The target was an SCP2 domain-containing protein.

Target sequence: MVVFFSDAYFVELASRLQRDPDWVKGAAKVTARLMMTVTDRSEAHLLDVQGGIVSARAARPDEPADFKFEGPYEQWARLGKERKDLNSLVLQGKIKFRGSLSKLMPLQSVLVRVEAVARSIPADY

Starting binder sequence: NSEEEDDETNELYKLYLKIAKFGDKSALDEMKELIEESEEEDFDDEMIKQAEKLLKKKQEEKQ

Structure prediction before any mutation:
């Protein structure tokens, strides 16, 4: 088990995505930088996707990214603890999206796959 | 200014999500209005076309 939203959590996510056949097939041509920020702790993590190859690191919230999702820790934890999906929290105004909407719209299945693999990681909240 | 563009982007995404999750036709009309009035280059007719396809697909799933 890893601590939810820790550096190790996102490194494990990147590793699992690289081993996921649906990701390898579906994201092979995807190049995008996805940032997730815990706003009440000023902590951010970057998933850097380069032609489907995923790496993860801690980041500053003000670093450039194609997609930024921002919200307090409690809202992020609901994804695992309450089985809420990210887009539902965005619709409710609990997590905010910033970045390129035109680039995000065709990548919804990719985003959904990231969420699905993330849920497979045993985590402490 | 960039704060207004960020707010427009987030609002557009919420409208897109209403279409994707609920097949909300009025959200498509609101999206078209916002894009027409916006000076943001990222918002264009292709976004509208994608949203129209999504609405049609979602409404067919309900039937």

Everything said here about structures and binding comes from computational prediction, not from measurement.

The starting binder served as the first template. One design changed three residues in its first helix: D to G at position 6, L to F at position 17 and K to I at position 18. The combination was predicted to be severely damaging. In the template, D6 formed a salt bridge with the target's R98, L17 lay against the target's N87, V90 and L91, and K18 also touched L91. Glycine cannot form that bridge and tends to destabilize helices, while phenylalanine needs more room than leucine. The variant could not be placed reliably on the target, however, so these remained only possible causes.

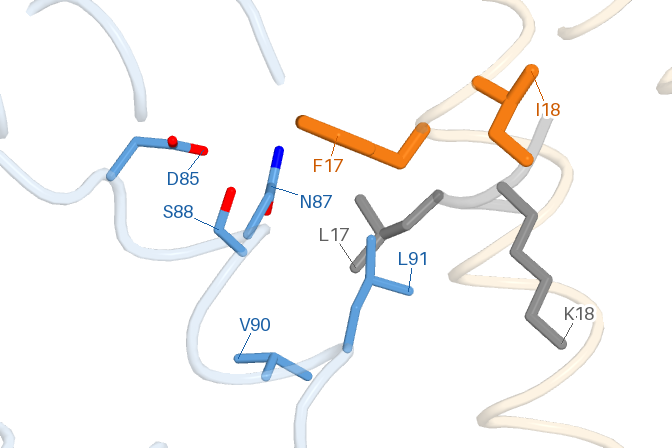
L to F at position 17 and K to I at position 18 near the target's N87, V90 and L91, with old side chains gray, new ones orange and target residues blue. Here and below, any dashes link polar atoms that lie close in one sampled model; the text follows the consensus of the predictions, so the two can differ.

Substituting N to R at position 10 and L to I at position 12, both in the first helix, was predicted to weaken binding. The binder's N10 had touched the target's K96 and hydrogen-bonded to the backbone of F97, on a target strand. Arginine reached instead toward the target's V90, L91 and G93, while I12 kept leucine's contact with the target's L101. The binder shifted, and its T9 left the target's F97. A long, charged side chain may have fitted poorly at position 10, though its effect was not separated from that of I12.

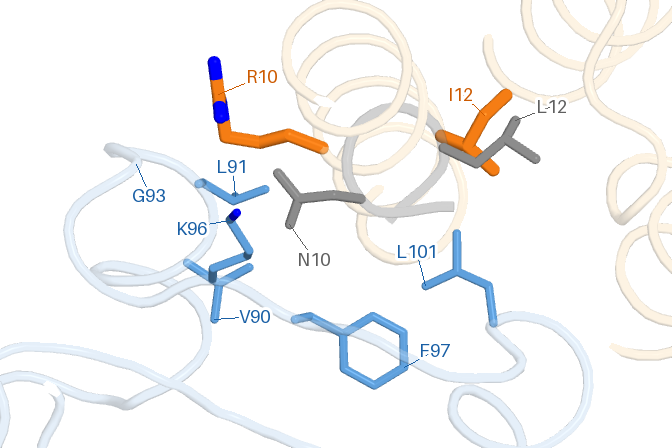
N to R at position 10 and L to I at position 12, with the target's V90, L91, G93, K96, F97 and L101.

A design with Y to F at position 16 and M to F at position 31 was predicted to be advantageous. In the first helix, F16 preserved tyrosine's contacts with the target's M105 and Q108, suggesting that the hydroxyl was dispensable. In the second helix, M31 had made no consistent contact, whereas F31 reached the target's M105. The flexible, nonpolar side chain of methionine is a good partner for aromatic rings, and covering it more fully may have explained the gain. Both substitutions passed into the new template.

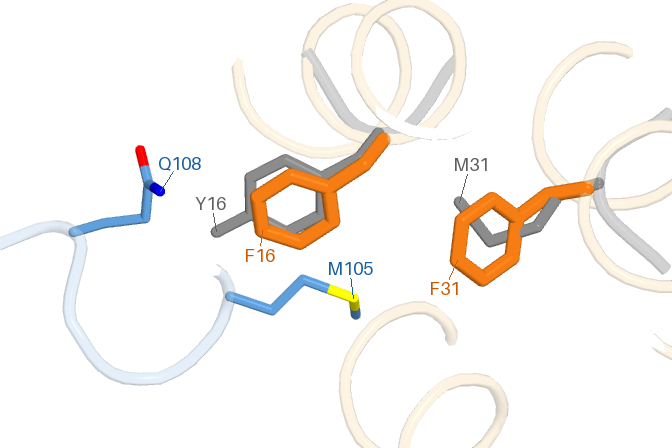
Y to F at position 16 and M to F at position 31, beside the target's M105 and Q108.

Binding was predicted to weaken sharply with Y to M at position 13, F to Q at position 22 and F to I at position 43. The binder's Y13 sat in the first helix among the target's F69, V90, F97, L101 and L104, and hydrogen-bonded to its N87 and Q108. Methionine retained much of the nonpolar contact but lost F69 and the hydrogen bonds. Position 22 only grazed the target's L91 before and after, while the substitution at loop position 43 removed a contact with the target's L101. Less complete coverage of this hydrophobic patch was a plausible cause.

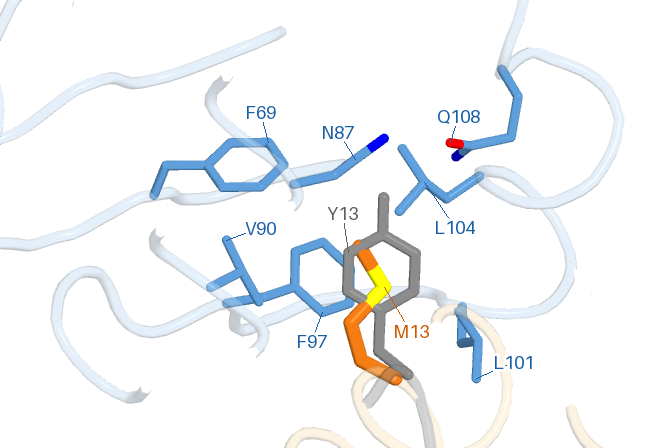
Y to M at position 13 among the target's F69, N87, V90, F97, L101, L104 and Q108.

Pairing N to I at position 10 with K to F at position 18 was predicted to be highly damaging. Isoleucine lacked the amide with which the binder's N10 could hydrogen-bond to the target's backbone, and phenylalanine replaced a flexible, charged neighbor of the target's L91 with a rigid ring. No dependable binding arrangement emerged, so contacts could not explain the result. This design and the earlier one without a reliable placement had both made position 18 hydrophobic, but neither had done so alone.

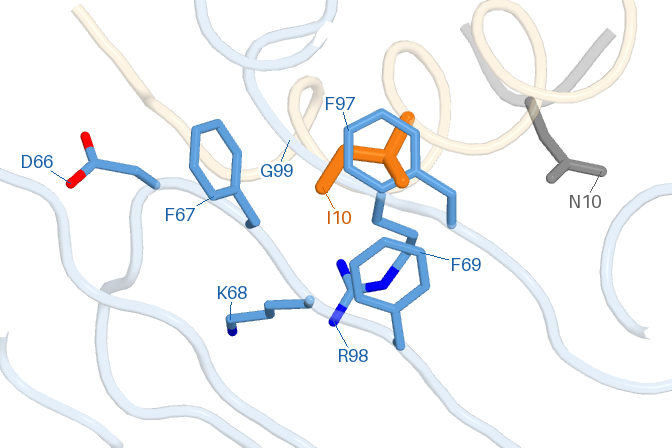
N to I at position 10, with the variant laid onto the template's pose and the target's D66 to F69 and F97 to G99 drawn.

Another design combined D to Y at position 6, Y to W at position 13 and K to Q at position 21, and was predicted to weaken binding greatly. It removed the salt bridges from the binder's D6 to the target's R98 and from the binder's K21 to the target's D85, at opposite ends of the first helix. Tryptophan still met the target's F97, L101, L104 and Q108 and added M105, but lost F69, V90 and tyrosine's hydrogen bonds. Either the missing charge pairs or the different fit of the larger ring could have been responsible.

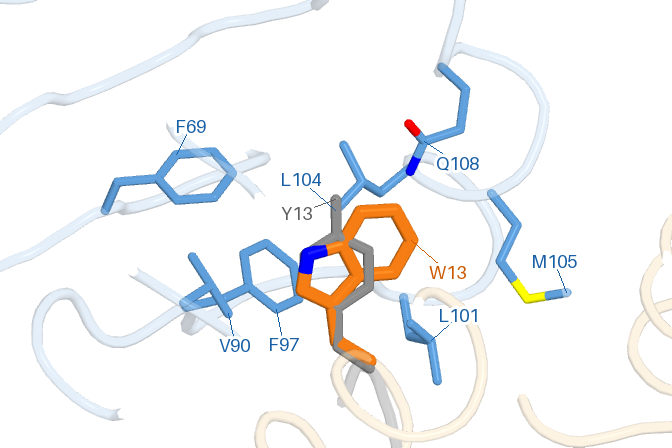
Y to W at position 13, with the target's F69, V90, F97, L101, L104, M105 and Q108.

The substitutions F to L at position 16, K to D at position 18 and F to A at position 31 were together predicted to be damaging. The binder's L16 touched the target's L101 and M105 but no longer Q108, and D18 hardly reached the target's L91. Alanine at position 31 lost contact with the target's M105, as did the binder's unchanged M47. The result was consistent with a preference for large nonpolar groups around M105, although the charge reversal at position 18 may also have mattered.

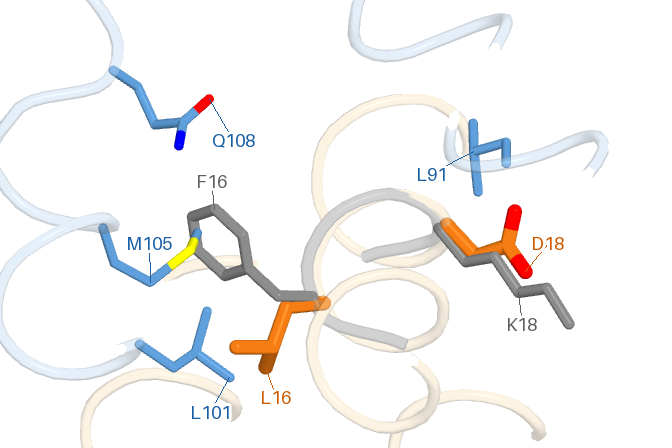
F to L at position 16 and K to D at position 18, with the target's L91, L101, M105 and Q108.

With N to F at position 10 and K to Q at position 14, binding was predicted to strengthen. The binder's F10 gave up asparagine's backbone hydrogen bond but spread across the target's V90, G93, K96 and F97. Glycine has no side chain, so G93 probably left room for the ring. The binder's K14 had simply rested against the target's V90 and L91, whereas Q14 hydrogen-bonded to their backbone near the end of a target helix, where carbonyl groups often lack partners.

The gain came even though the binder's D7 lost its salt bridge to the target's K96 and Y13 lost its hydrogen bonds. Those interactions were apparently not indispensable. This design became the template, with the credit belonging to the pair of substitutions.

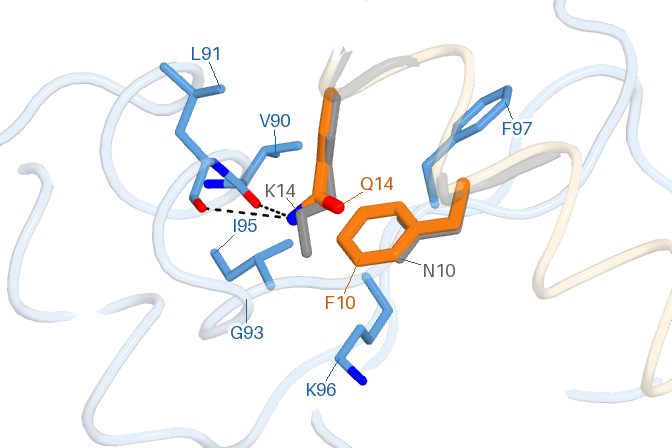
N to F at position 10 and K to Q at position 14, with the target's V90, L91, G93, I95, K96 and F97.

A design carrying D to E at position 7, A to I at position 20 and E to D at position 41 was predicted to be advantageous. Positions 7 and 41 kept their charge and made no lasting contact with the target in either form. In the first helix, A20 had also made none, but I20 reached the target's Q108. Even a polar residue such as glutamine has methylene groups against which a nonpolar side chain can rest. This contact was the most visible explanation, though it was not tested alone, and all three substitutions were carried forward.

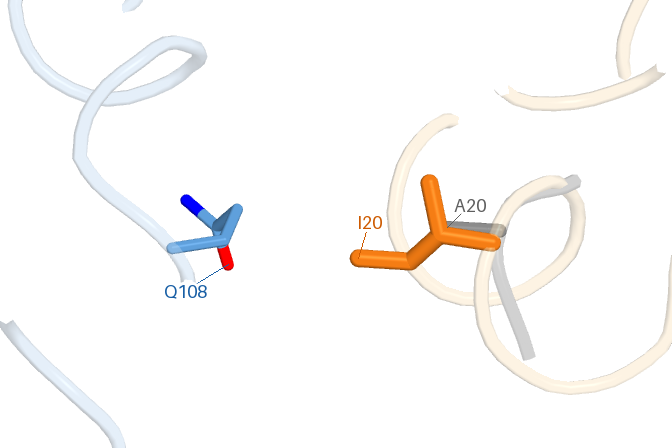
A to I at position 20, beside the target's Q108.

Changing F to L at position 10 and K to R at position 21 was predicted to be tolerated, with essentially no change in binding. The binder's L10 remained against the target's K96 and F97, although it lost V90 and G93, and R21 preserved the salt bridge to the target's D85. Position 10 therefore did not seem to require an aromatic ring. Nonpolar character alone was no guarantee, given the earlier design with isoleucine, but that one had also altered position 18. The template was retained.

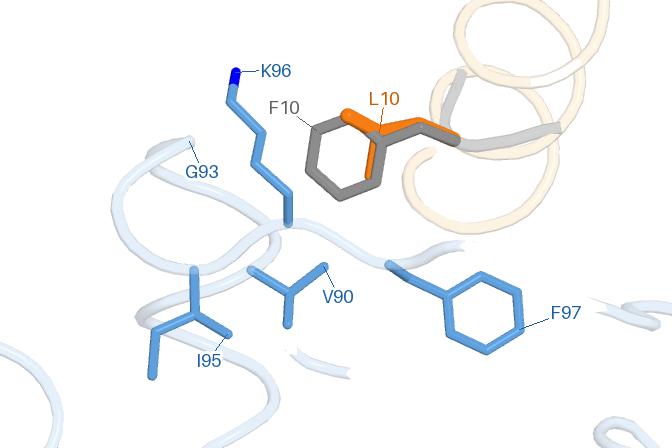
F to L at position 10, with the target's V90, G93, I95, K96 and F97.

In the third helix, Q to I at position 50 and K to R at position 56 were predicted to be neutral. The binder's Q50 had touched the target's P106, and isoleucine added M105, while position 56 stayed clear of the target. Elsewhere, the binder's Q14 lost its nonpolar contact with the target's L91. Extra hydrophobic contact at this edge of the site brought no evident net benefit, and neither substitution was kept.

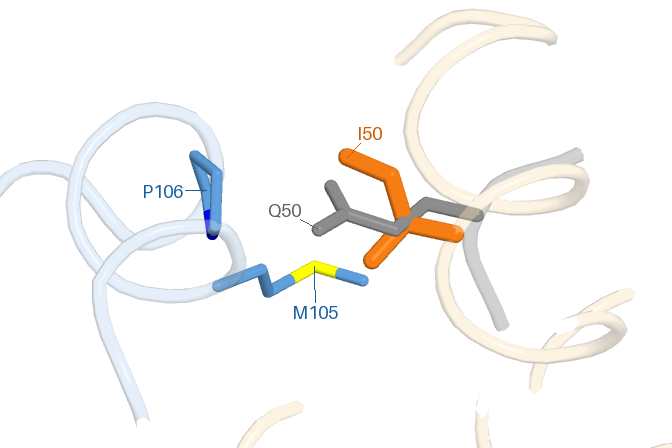
Q to I at position 50, beside the target's M105 and P106.

A large loss of binding was predicted for L to N at position 17 together with Q to L at position 50. The variant had no trustworthy placement, so its contacts offered no explanation. Since position 50 had accepted the similar isoleucine, suspicion fell mainly on position 17, where a shorter, polar side chain replaced the leucine covering the target's V90 and L91.

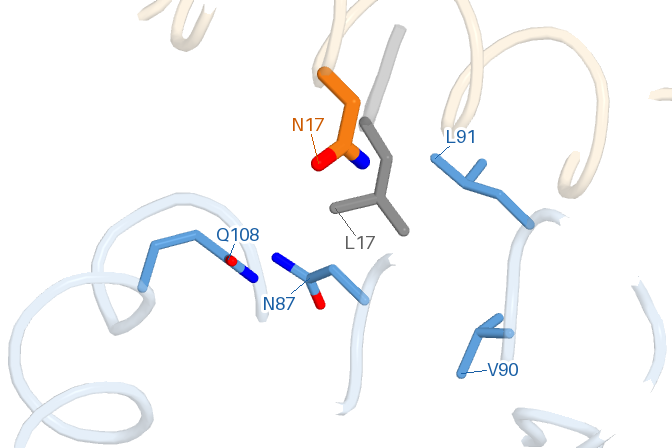
L to N at position 17, with the target's N87, V90, L91 and Q108.

The combination of Y to F at position 13, L to Q at position 17 and D to E at position 42 was predicted to be strongly damaging. The binder's F13 kept most of tyrosine's neighbors but lost the target's F69. Its Q17 hydrogen-bonded to the target's N87 but no longer touched V90. In the binder's loop, D42 had only brushed the target's S102, whereas E42 hydrogen-bonded to S100 and S102. The new polar interactions apparently could not offset poorer central packing, perhaps because exposed polar groups already find good partners in water.

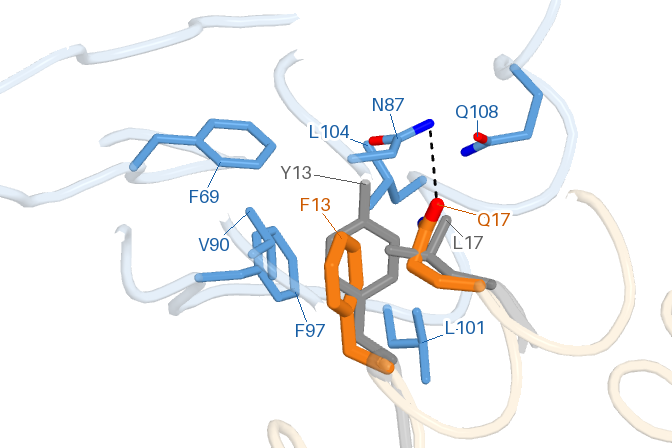
Y to F at position 13 and L to Q at position 17, with the target's F69, N87, V90, F97, L101, L104 and Q108.

Weaker binding was predicted for a design with Y to L at position 13, Q to K at position 14 and Q to K at position 50. Like methionine before it, the binder's L13 touched the target's V90, F97, L101 and L104 without reaching F69. Restoring lysine at position 14 removed the hydrogen bonds to the target's backbone, and K50 made only glancing contact with the target's M105 and P106. The result agreed with useful roles for the binder's Y13 and Q14 without distinguishing between them.

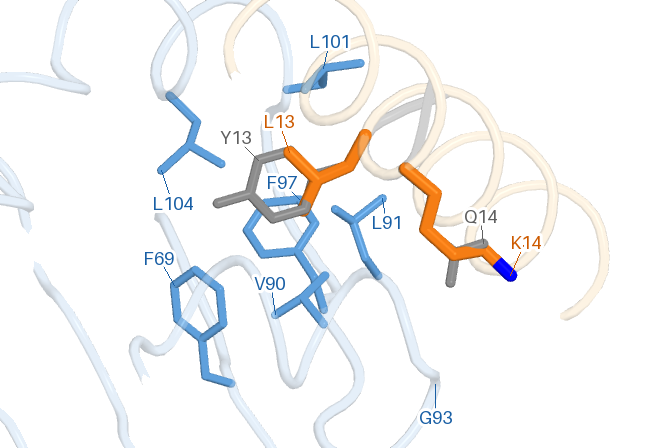
Y to L at position 13 and Q to K at position 14, with the target's F69, V90, L91, G93, F97, L101 and L104.

Two substitutions to smaller residues, L to V at position 17 and M to A at position 47, were predicted to weaken binding substantially. The binder's V17 still touched the target's N87 and L91 but fell short of V90. From the third helix, M47 had spanned the target's L101, S102 and M105, whereas alanine met only M105. Both probably left nonpolar surface poorly covered. Since larger, smaller and polar replacements for L17 had all appeared in much poorer designs, leucine's shape seemed to matter as well as its hydrophobicity, though every such design carried other substitutions.

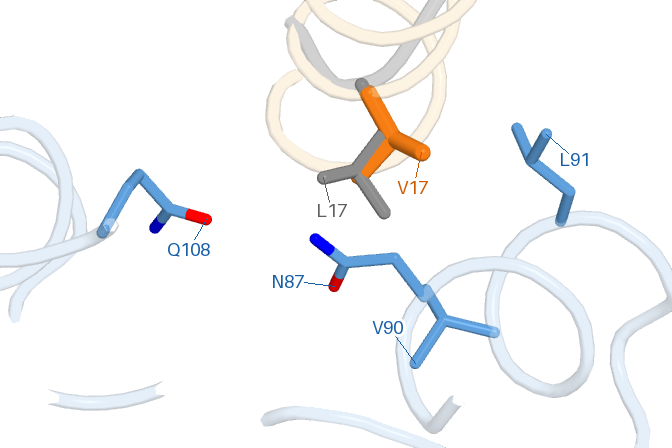
L to V at position 17, with the target's N87, V90, L91 and Q108.

Introducing Y to F at position 13 with F to Q at position 16 was predicted to be very damaging. This time the binder's F13 retained all of tyrosine's contacts, including the target's F69. Its Q16 still touched the target's M105 and formed a hydrogen bond to Q108. The loss of the ring at position 16 was thus the likelier cause, in keeping with the earlier design that placed leucine there. A cost from removing the hydroxyl of the binder's Y13 could not be excluded.

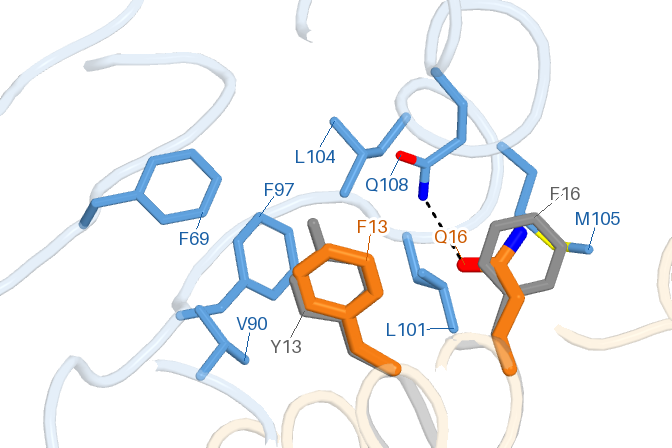
Y to F at position 13 and F to Q at position 16, with the target's F69, V90, F97, L101, L104, M105 and Q108.

A design with E to R at position 33, E to V at position 40 and K to L at position 62 was predicted to strengthen binding. These positions lay in the second helix, the following loop and the third helix, respectively, and none made steady contact with the target before or after. The binder's unchanged D42, however, settled against the target's S100 and gained hydrogen bonds to it and to the backbone of L101. The substitutions may have acted indirectly, through the loop's shape or the binder's reduced negative charge, but the contacts did not reveal how. All three were kept.

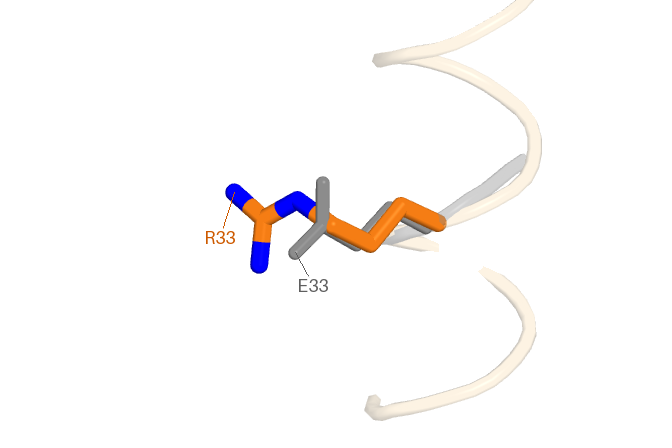
E to R at position 33, with no target residue close enough to be drawn.

That design was the best overall. Its interface was modelled with confidence, and it was predicted to bind far better than the starting binder.

Final binder sequence: NSEEEDEETFELYQLFLKIIKFGDKSALDEFKRLIEESEVDDFDDEMIKQAEKLLKKKQEELQ

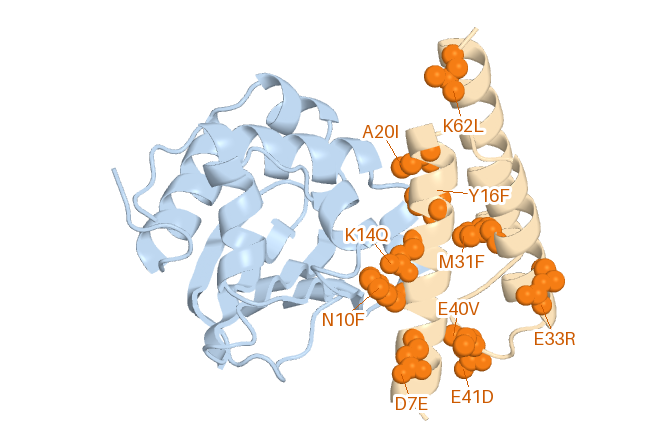
The final complex, with the target pale blue, the binder pale orange and side chains that differ from the start shown as orange spheres.

The predictions favored a binder whose first helix laid well-fitted hydrophobic side chains along the target, although the roles of individual positions were inferred from combined substitutions. At the center, they favored tyrosine at position 13, among the target's F69, V90, F97, L101 and L104, and leucine at position 17, against N87, V90 and L91. Position 10 accepted phenylalanine or leucine beside the target's K96 and F97. The target's M105 was best served by phenylalanines at binder positions 16 and 31 and methionine at 47, with isoleucine at 20 extending the contact to the target's Q108.

Around this core, the favored designs placed an acidic residue at position 6 opposite the target's R98, lysine or arginine at 21 opposite D85, and glutamine at 14 against the backbone of V90 and L91. They kept lysine at 18 beside the target's L91, and the best of them used aspartate at 42 to hydrogen-bond with the target's S100 to S102. The predictions argued against replacing the binder's Y13, L17 or K18, shrinking the side chains around the target's M105, or giving up central nonpolar contact for an additional hydrogen bond.